The antibody studied here covers a surface made mostly of loops, where exposed tryptophans lie near acidic side chains and the edges of a few strands. The surface belongs to a catechol 2,3-dioxygenase-like lactoylglutathione lyase family enzyme from Kribbella.

Target sequence: MTEQIPLSGVVLDAPDPRELAKFYRQLLGWEIVQDDENWAQLRGPAGSSKISIQREPHHRPPAWPSEPDRQQMQLHLDFEISDLGEAQQRAVSAGATVMDWQPQEEGVRIFADPVGHVFCLFLPGW

Starting antibody Fv: VH: EVQLVESGGGLVQPGGSLRLSCAASGFDVSKYIIHWVRQAPGKGLEWVAGIFTGGGRIYYADSVKGRFTISADTSKNTAYLQMNSLRAEDTAVYYCARLASKRFSGFGYWGQGTLVTVSS VL: DIQMTQSPSSLSASVGDRVTITCRASQFIYYNLLAWYQQKPGKAPKLLIYGASTLESGVPSRFSGSGSGTDFTLTISSLQPEDFATYYCQQLFSKPYTFGQGTKVEIK

All structures and outcomes are computed: a structure prediction model's interface score, rather than an experiment, judges each step. Numbering runs sequentially along each chain and follows no antibody scheme. Binder residues are marked heavy-chain or light-chain, and unmarked residues are the target's. The starting design is the first running best.

## Step 1: light-chain 93

Light-chain Phe93→Tyr leaves computed binding about level, so the running best stands. Either residue in this CDR-L3 position rests against Trp101 and hydrogen-bonds to it through the backbone. The added hydroxyl finds no target partner.

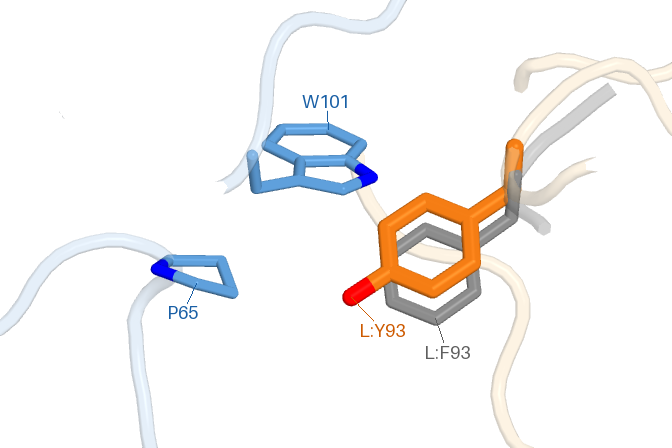
Light-chain Phe93→Tyr beside Pro65 and Trp101, with the old side chain gray, the new one orange and target residues blue. These views use one predicted model apiece and draw its polar contacts as dashes; some don't hold up in repeat predictions, and the text doesn't count them.

## Step 2: light-chain 33

With light-chain Leu33→Phe, computed binding goes up, and the variant becomes the running best. In CDR-L1, leucine touches only Trp101, whereas phenylalanine also reaches Pro103 and Gln104. A broad, flat ring probably covers this stretch of loop more fully than a branched aliphatic chain.

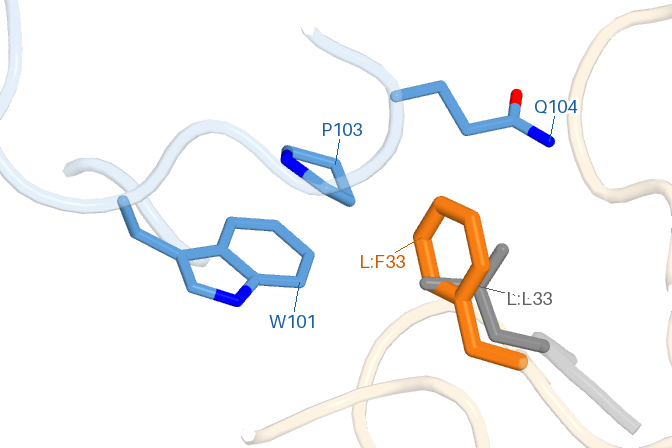
Light-chain Leu33→Phe with Trp101, Pro103 and Gln104.

## Step 3: light-chain 31

Light-chain Tyr31→Phe scores about even with the running best and is set aside. The CDR-L1 ring stays against Trp64 and Trp101, but the Pro65 contact and the hydrogen bond to the Ser66 backbone disappear. Light-chain Tyr30 takes over that bond and light-chain Tyr97 forms one to the Pro103 backbone, which may offset the loss.

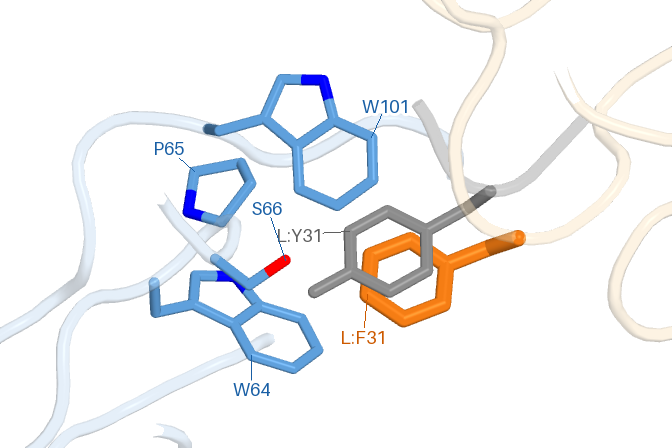
Light-chain Tyr31→Phe with Trp64, Pro65, Ser66 and Trp101.

## Step 4: heavy-chain 101

Heavy-chain Ser101→Asn makes no clear difference to predicted binding and is not kept. Both small polar residues lie against Trp126 from CDR-H3. Elsewhere, light-chain Lys95 gains a salt bridge to Glu105 while heavy-chain Ser105 loses its backbone hydrogen bond to Gln104.

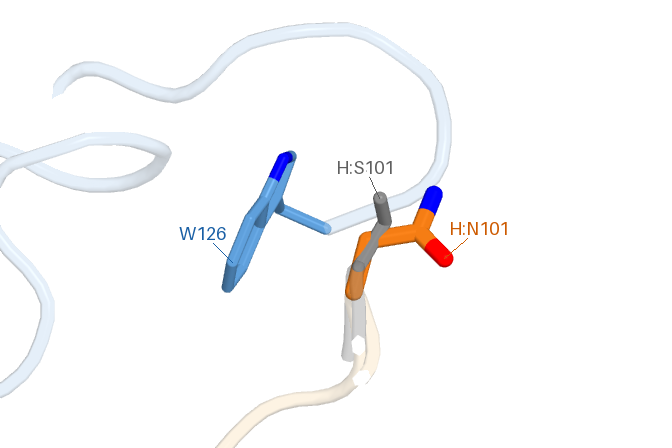
Heavy-chain Ser101→Asn next to Trp126.

## Step 5: heavy-chain 32, 33 and 99

Heavy-chain Tyr32→Val + Ile33→Gly + Leu99→Ile scores below the running best and is dropped. In CDR-H1, valine only grazes Glu106, and glycine keeps a backbone hydrogen bond to Glu106 but has no side chain to lay against it or Glu105. The CDR-H3 isoleucine holds Glu106 and loses Gln104.

Heavy-chain Arg57 also loses its salt bridge to Glu105, although new polar contacts form with Asp83, Glu106 and Arg109. Thinner packing around the glutamates is a plausible cause, but no single change can be blamed.

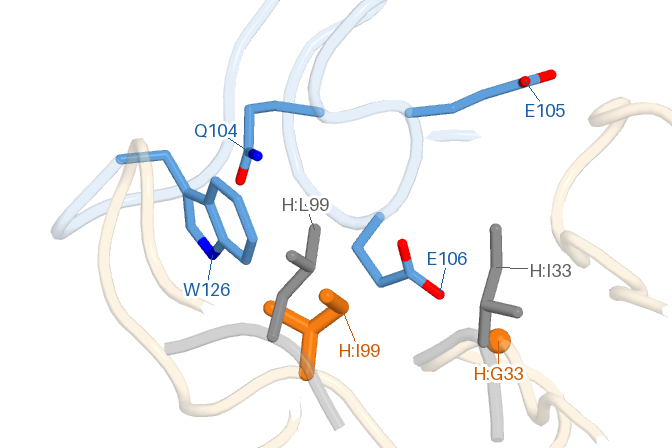
Heavy-chain Leu99→Ile + Ile33→Gly with Gln104, Glu105, Glu106 and Trp126.

## Step 6: heavy-chain 52

Heavy-chain Phe52→His is predicted to impair binding severely, and phenylalanine stays. Histidine still meets Glu105 and Glu106 from CDR-H2, but heavy-chain Ile33 loses its backbone hydrogen bond to Glu106. The smaller, more polar ring may support this loop less well, though the contacts hardly account for so large a drop.

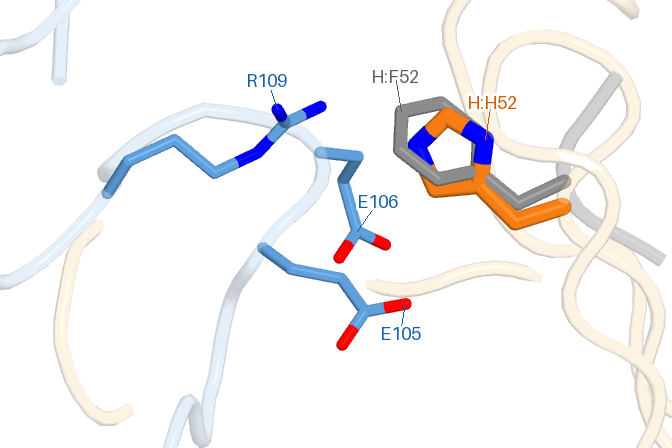
Heavy-chain Phe52→His with Glu105, Glu106 and Arg109.

## Step 7: light-chain 33

After light-chain Phe33→Glu, the antibody is far less likely to bind, by the model, and the change is discarded. No reliable pose emerges, so new contacts cannot be read. A carboxylate is presumably a poor substitute for a ring against Trp101 and Pro103, especially near an already acidic loop.

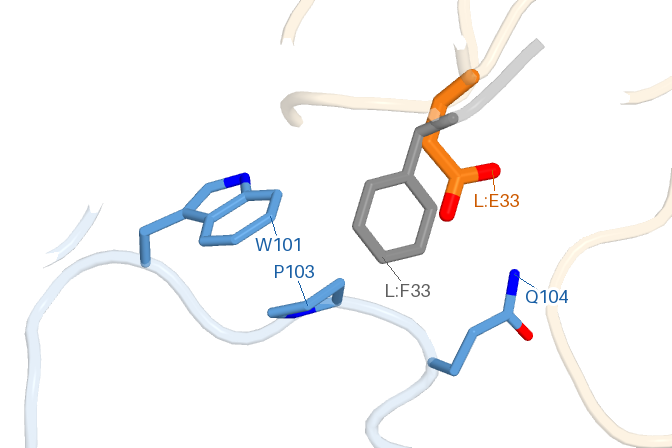
Light-chain Phe33→Glu with Trp101, Pro103 and Gln104.

## Step 8: heavy-chain 101

Computed binding goes down with heavy-chain Ser101→His, so serine remains. Histidine has no consistent contact with Trp126, and heavy-chain Arg103 slips off Phe122. The Gln104 bond from heavy-chain Ser105 also goes, but asparagine loses that without penalty. The likelier problem is a ring too bulky for a spot that accepts serine and asparagine.

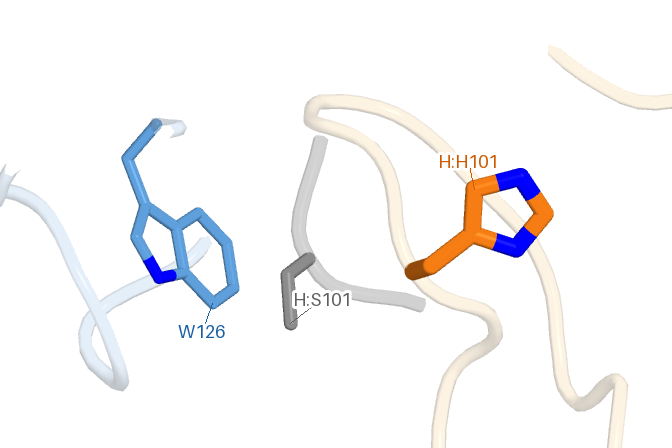
Heavy-chain Ser101→His next to Trp126.

## Step 9: light-chain 33

Light-chain Phe33→Ser is far inferior by the score and is not adopted. Serine appears too short to reach Trp101, Pro103 or Gln104, and a new salt bridge from light-chain Lys95 to Glu105 does not compensate. Since an uncharged residue also fares badly here, lost nonpolar coverage may explain much of glutamate's result too.

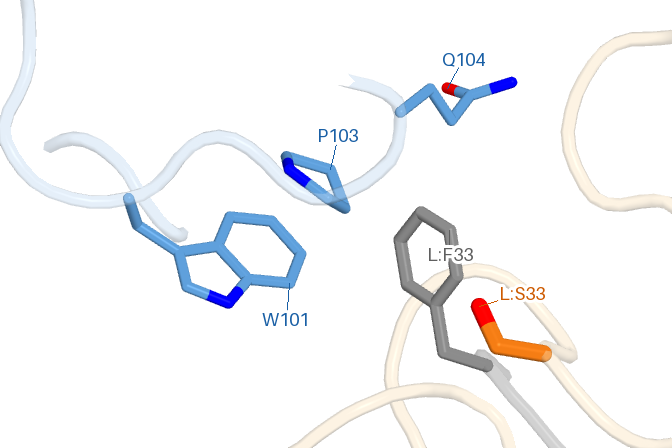
Light-chain Phe33→Ser with Trp101, Pro103 and Gln104.

## Step 10: light-chain 33

Light-chain Phe33→Tyr scores much the same as the running best, which keeps its phenylalanine. Tyrosine preserves the packing against Trp101, Pro103 and Gln104. The ring seems to be what counts, and the hydroxyl is merely tolerated.

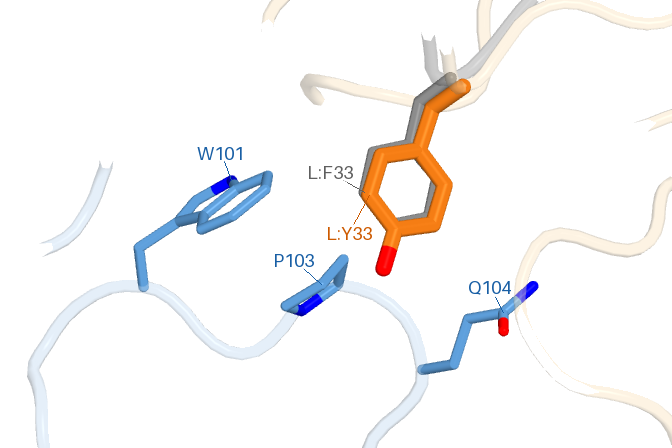
Light-chain Phe33→Tyr with Trp101, Pro103 and Gln104.

## Step 11: heavy-chain 59, light-chain 31 and 93

Heavy-chain Tyr59→Thr + light-chain Tyr31→Leu + light-chain Phe93→Ile sends computed binding sharply down, and the set is rejected. The model cannot place the variant with confidence. Three aromatic residues go at once: one hydrogen-bonded to Glu105, one spanning Trp64, Pro65 and Trp101, and another on Trp101. Their separate shares of the loss are unknown.

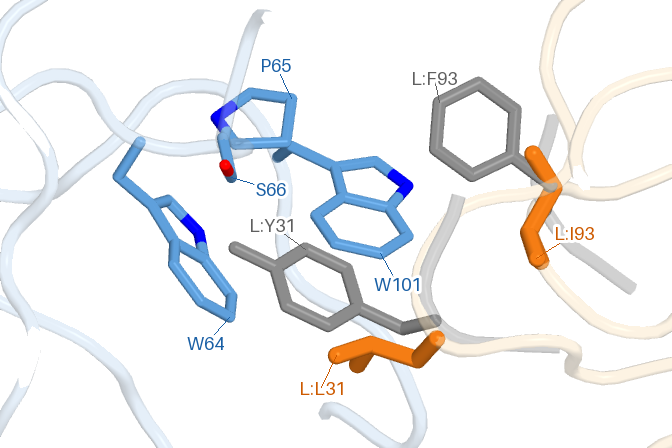
Light-chain Tyr31→Leu + Phe93→Ile with Trp64, Pro65, Ser66 and Trp101.

## Step 12: heavy-chain 59

Heavy-chain Tyr59→His scores below the running best, and tyrosine is retained. The shorter histidine apparently cannot bridge from CDR-H2 to Glu105 as the tyrosine does. Heavy-chain Arg57 also loses its salt bridge to Glu105, and heavy-chain Ile33 its backbone bond to Glu106, suggesting that these contacts support one another.

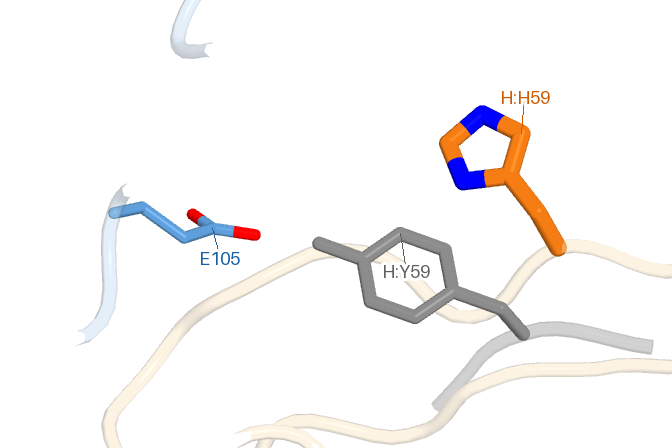
Heavy-chain Tyr59→His near Glu105.

## Step 13: heavy-chain 102 and 103, light-chain 31

Heavy-chain Lys102→Leu + heavy-chain Arg103→Met + light-chain Tyr31→Met is predicted to impair binding greatly and goes no further. There is no trustworthy pose to inspect. Beforehand, the lysine's backbone bonds to Gln104 and the tyrosine lies on Trp64, Pro65 and Trp101. The arginine pairs with Asp78, packs against Val108, Phe122 and Trp126, and bonds to the Trp126 backbone. Methionine cannot supply that salt bridge, a likely cost that this combination does not isolate.

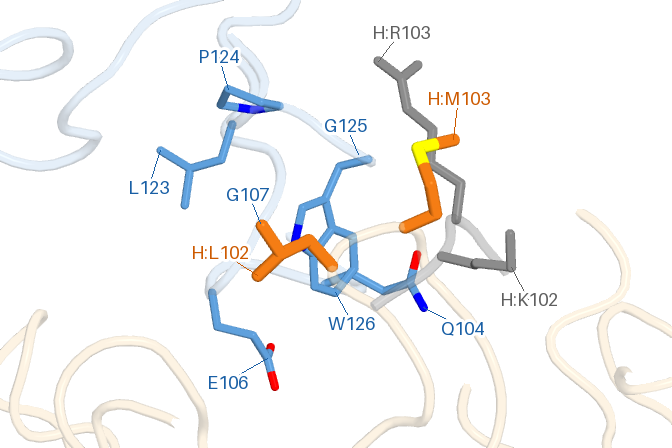
Heavy-chain Arg103→Met + Lys102→Leu, laid onto the earlier design's pose, with target residues including Gln104, Glu106 and Trp126.

## Step 14: heavy-chain 105

With heavy-chain Ser105→Leu, the design falls far below the running best in score, so serine stays. The backbone hydrogen bond to Gln104 gives way to a glancing contact with Pro103. Heavy-chain Arg103 loses Asp78 and Val108, heavy-chain Ser101 leaves Trp126, and heavy-chain Arg57 approaches the like-charged Arg109. Extra bulk in CDR-H3 seems to shift the whole pose.

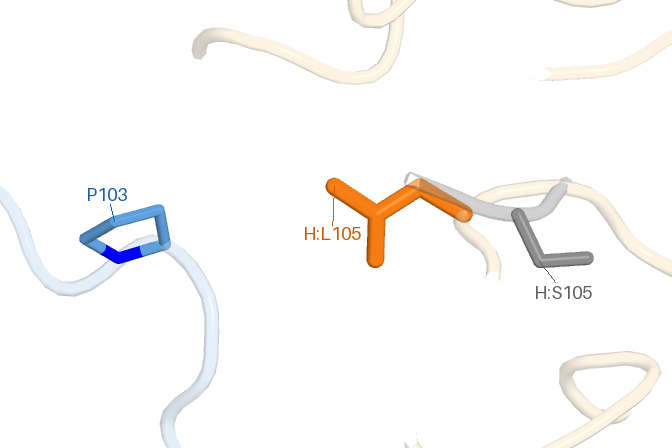
Heavy-chain Ser105→Leu near Pro103, with the old binder laid onto the new pose.

## Step 15: heavy-chain 33 and 53, light-chain 33

Heavy-chain Ile33→Tyr + heavy-chain Thr53→Pro + light-chain Phe33→Leu leaves computed binding roughly unchanged and is not carried forward. The new tyrosine packs against and hydrogen-bonds to Glu105, but isoleucine's Glu106 contacts vanish, as does the Glu105 bond from heavy-chain Tyr59. Proline, like threonine, makes no lasting target contact, and leucine again reaches only Trp101. Since leucine scores below phenylalanine in step 2, the heavy-chain pair may be making up the difference.

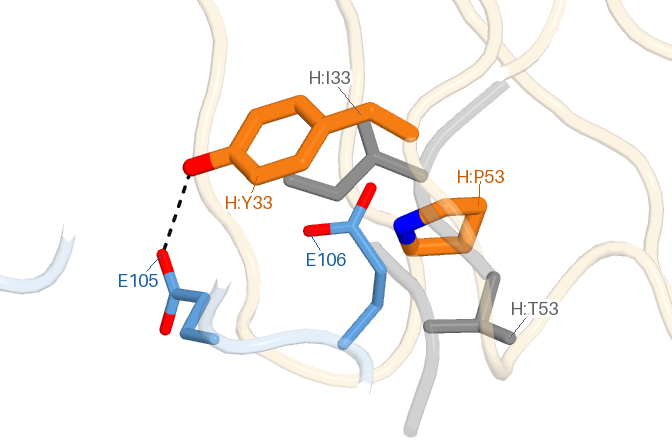
Heavy-chain Ile33→Tyr + Thr53→Pro with Glu105 and Glu106.

## Step 16: light-chain 93

Light-chain Phe93→His is predicted to improve binding and joins the running best. Histidine keeps both the packing and the backbone hydrogen bond with Trp101. The gains lie elsewhere: light-chain Tyr30 settles against Pro65 and Trp101, and light-chain Lys95 pairs with Glu105. That salt bridge also appears in steps 4 and 9 without a net benefit, so the likelier explanation is that a smaller ring lets CDR-L1 pack more closely.

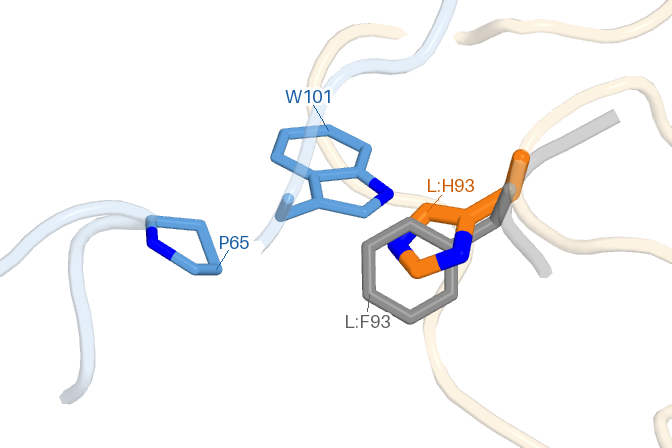
Light-chain Phe93→His with Pro65 and Trp101.

## Step 17: heavy-chain 52, 53 and 55

Heavy-chain Phe52→Tyr + Thr53→Pro + Gly55→Arg is superior by the score, and all three CDR-H2 changes are kept. Tyrosine retains the packing on Glu105 and Glu106 and adds a hydrogen bond to Arg109. The new arginine lies against Arg109 despite their like charges, as guanidinium groups sometimes do, while proline has no regular target contact.

Heavy-chain Tyr32 gains Glu106, whereas heavy-chain Ile33 and light-chain Lys95 let go of Glu105. Engaging Arg109 plausibly helps, but the credit belongs to the set.

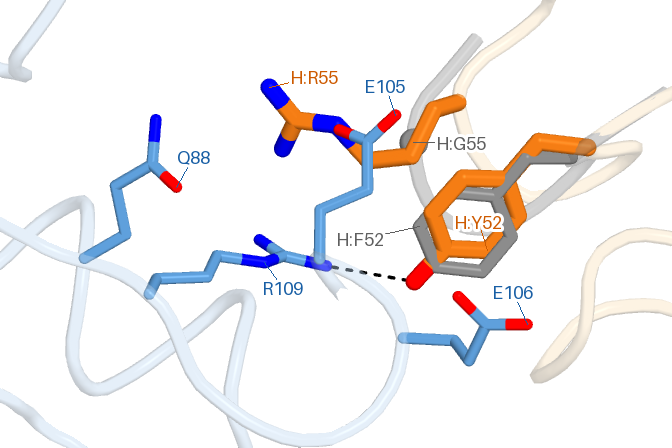
Heavy-chain Phe52→Tyr + Gly55→Arg with Gln88, Glu105, Glu106 and Arg109.

## The resulting design

The best design overall carries light-chain Leu33→Phe + Phe93→His and heavy-chain Phe52→Tyr + Thr53→Pro + Gly55→Arg. It scores far above the starting design, and its interface is predicted with confidence.

Final sequence: VH: EVQLVESGGGLVQPGGSLRLSCAASGFDVSKYIIHWVRQAPGKGLEWVAGIYPGRGRIYYADSVKGRFTISADTSKNTAYLQMNSLRAEDTAVYYCARLASKRFSGFGYWGQGTLVTVSS VL: DIQMTQSPSSLSASVGDRVTITCRASQFIYYNFLAWYQQKPGKAPKLLIYGASTLESGVPSRFSGSGSGTDFTLTISSLQPEDFATYYCQQLHSKPYTFGQGTKVEIK

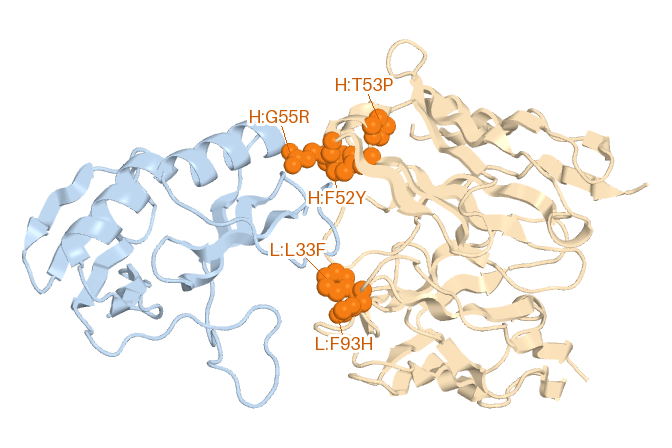
The final complex, with the target pale blue, the binder pale orange and side chains that differ from the start as orange spheres.

## What the predictions favor

Around Trp101, the predictions favor rings: phenylalanine or tyrosine at light-chain 33 to extend over Pro103 and Gln104, either of them at light-chain 31 to reach Trp64, and histidine at light-chain 93.

Along Glu105 and Glu106, they favor a six-membered ring at heavy-chain 52, with heavy-chain Tyr59 and Arg57 as polar partners for Glu105 and heavy-chain Tyr32, Ile33 and Leu99 providing packing. Heavy-chain Tyr52, Pro53 and Arg55, favored as a group, extend the interface to Arg109. In CDR-H3, heavy-chain Arg103 links Asp78 to Trp126 and appears worth preserving, with small residues at heavy-chain 101 and 105.

The model disfavors serine or glutamate at light-chain 33, histidine at heavy-chain 52, 59 or 101, leucine at heavy-chain 105, and the removal of several interface rings at once.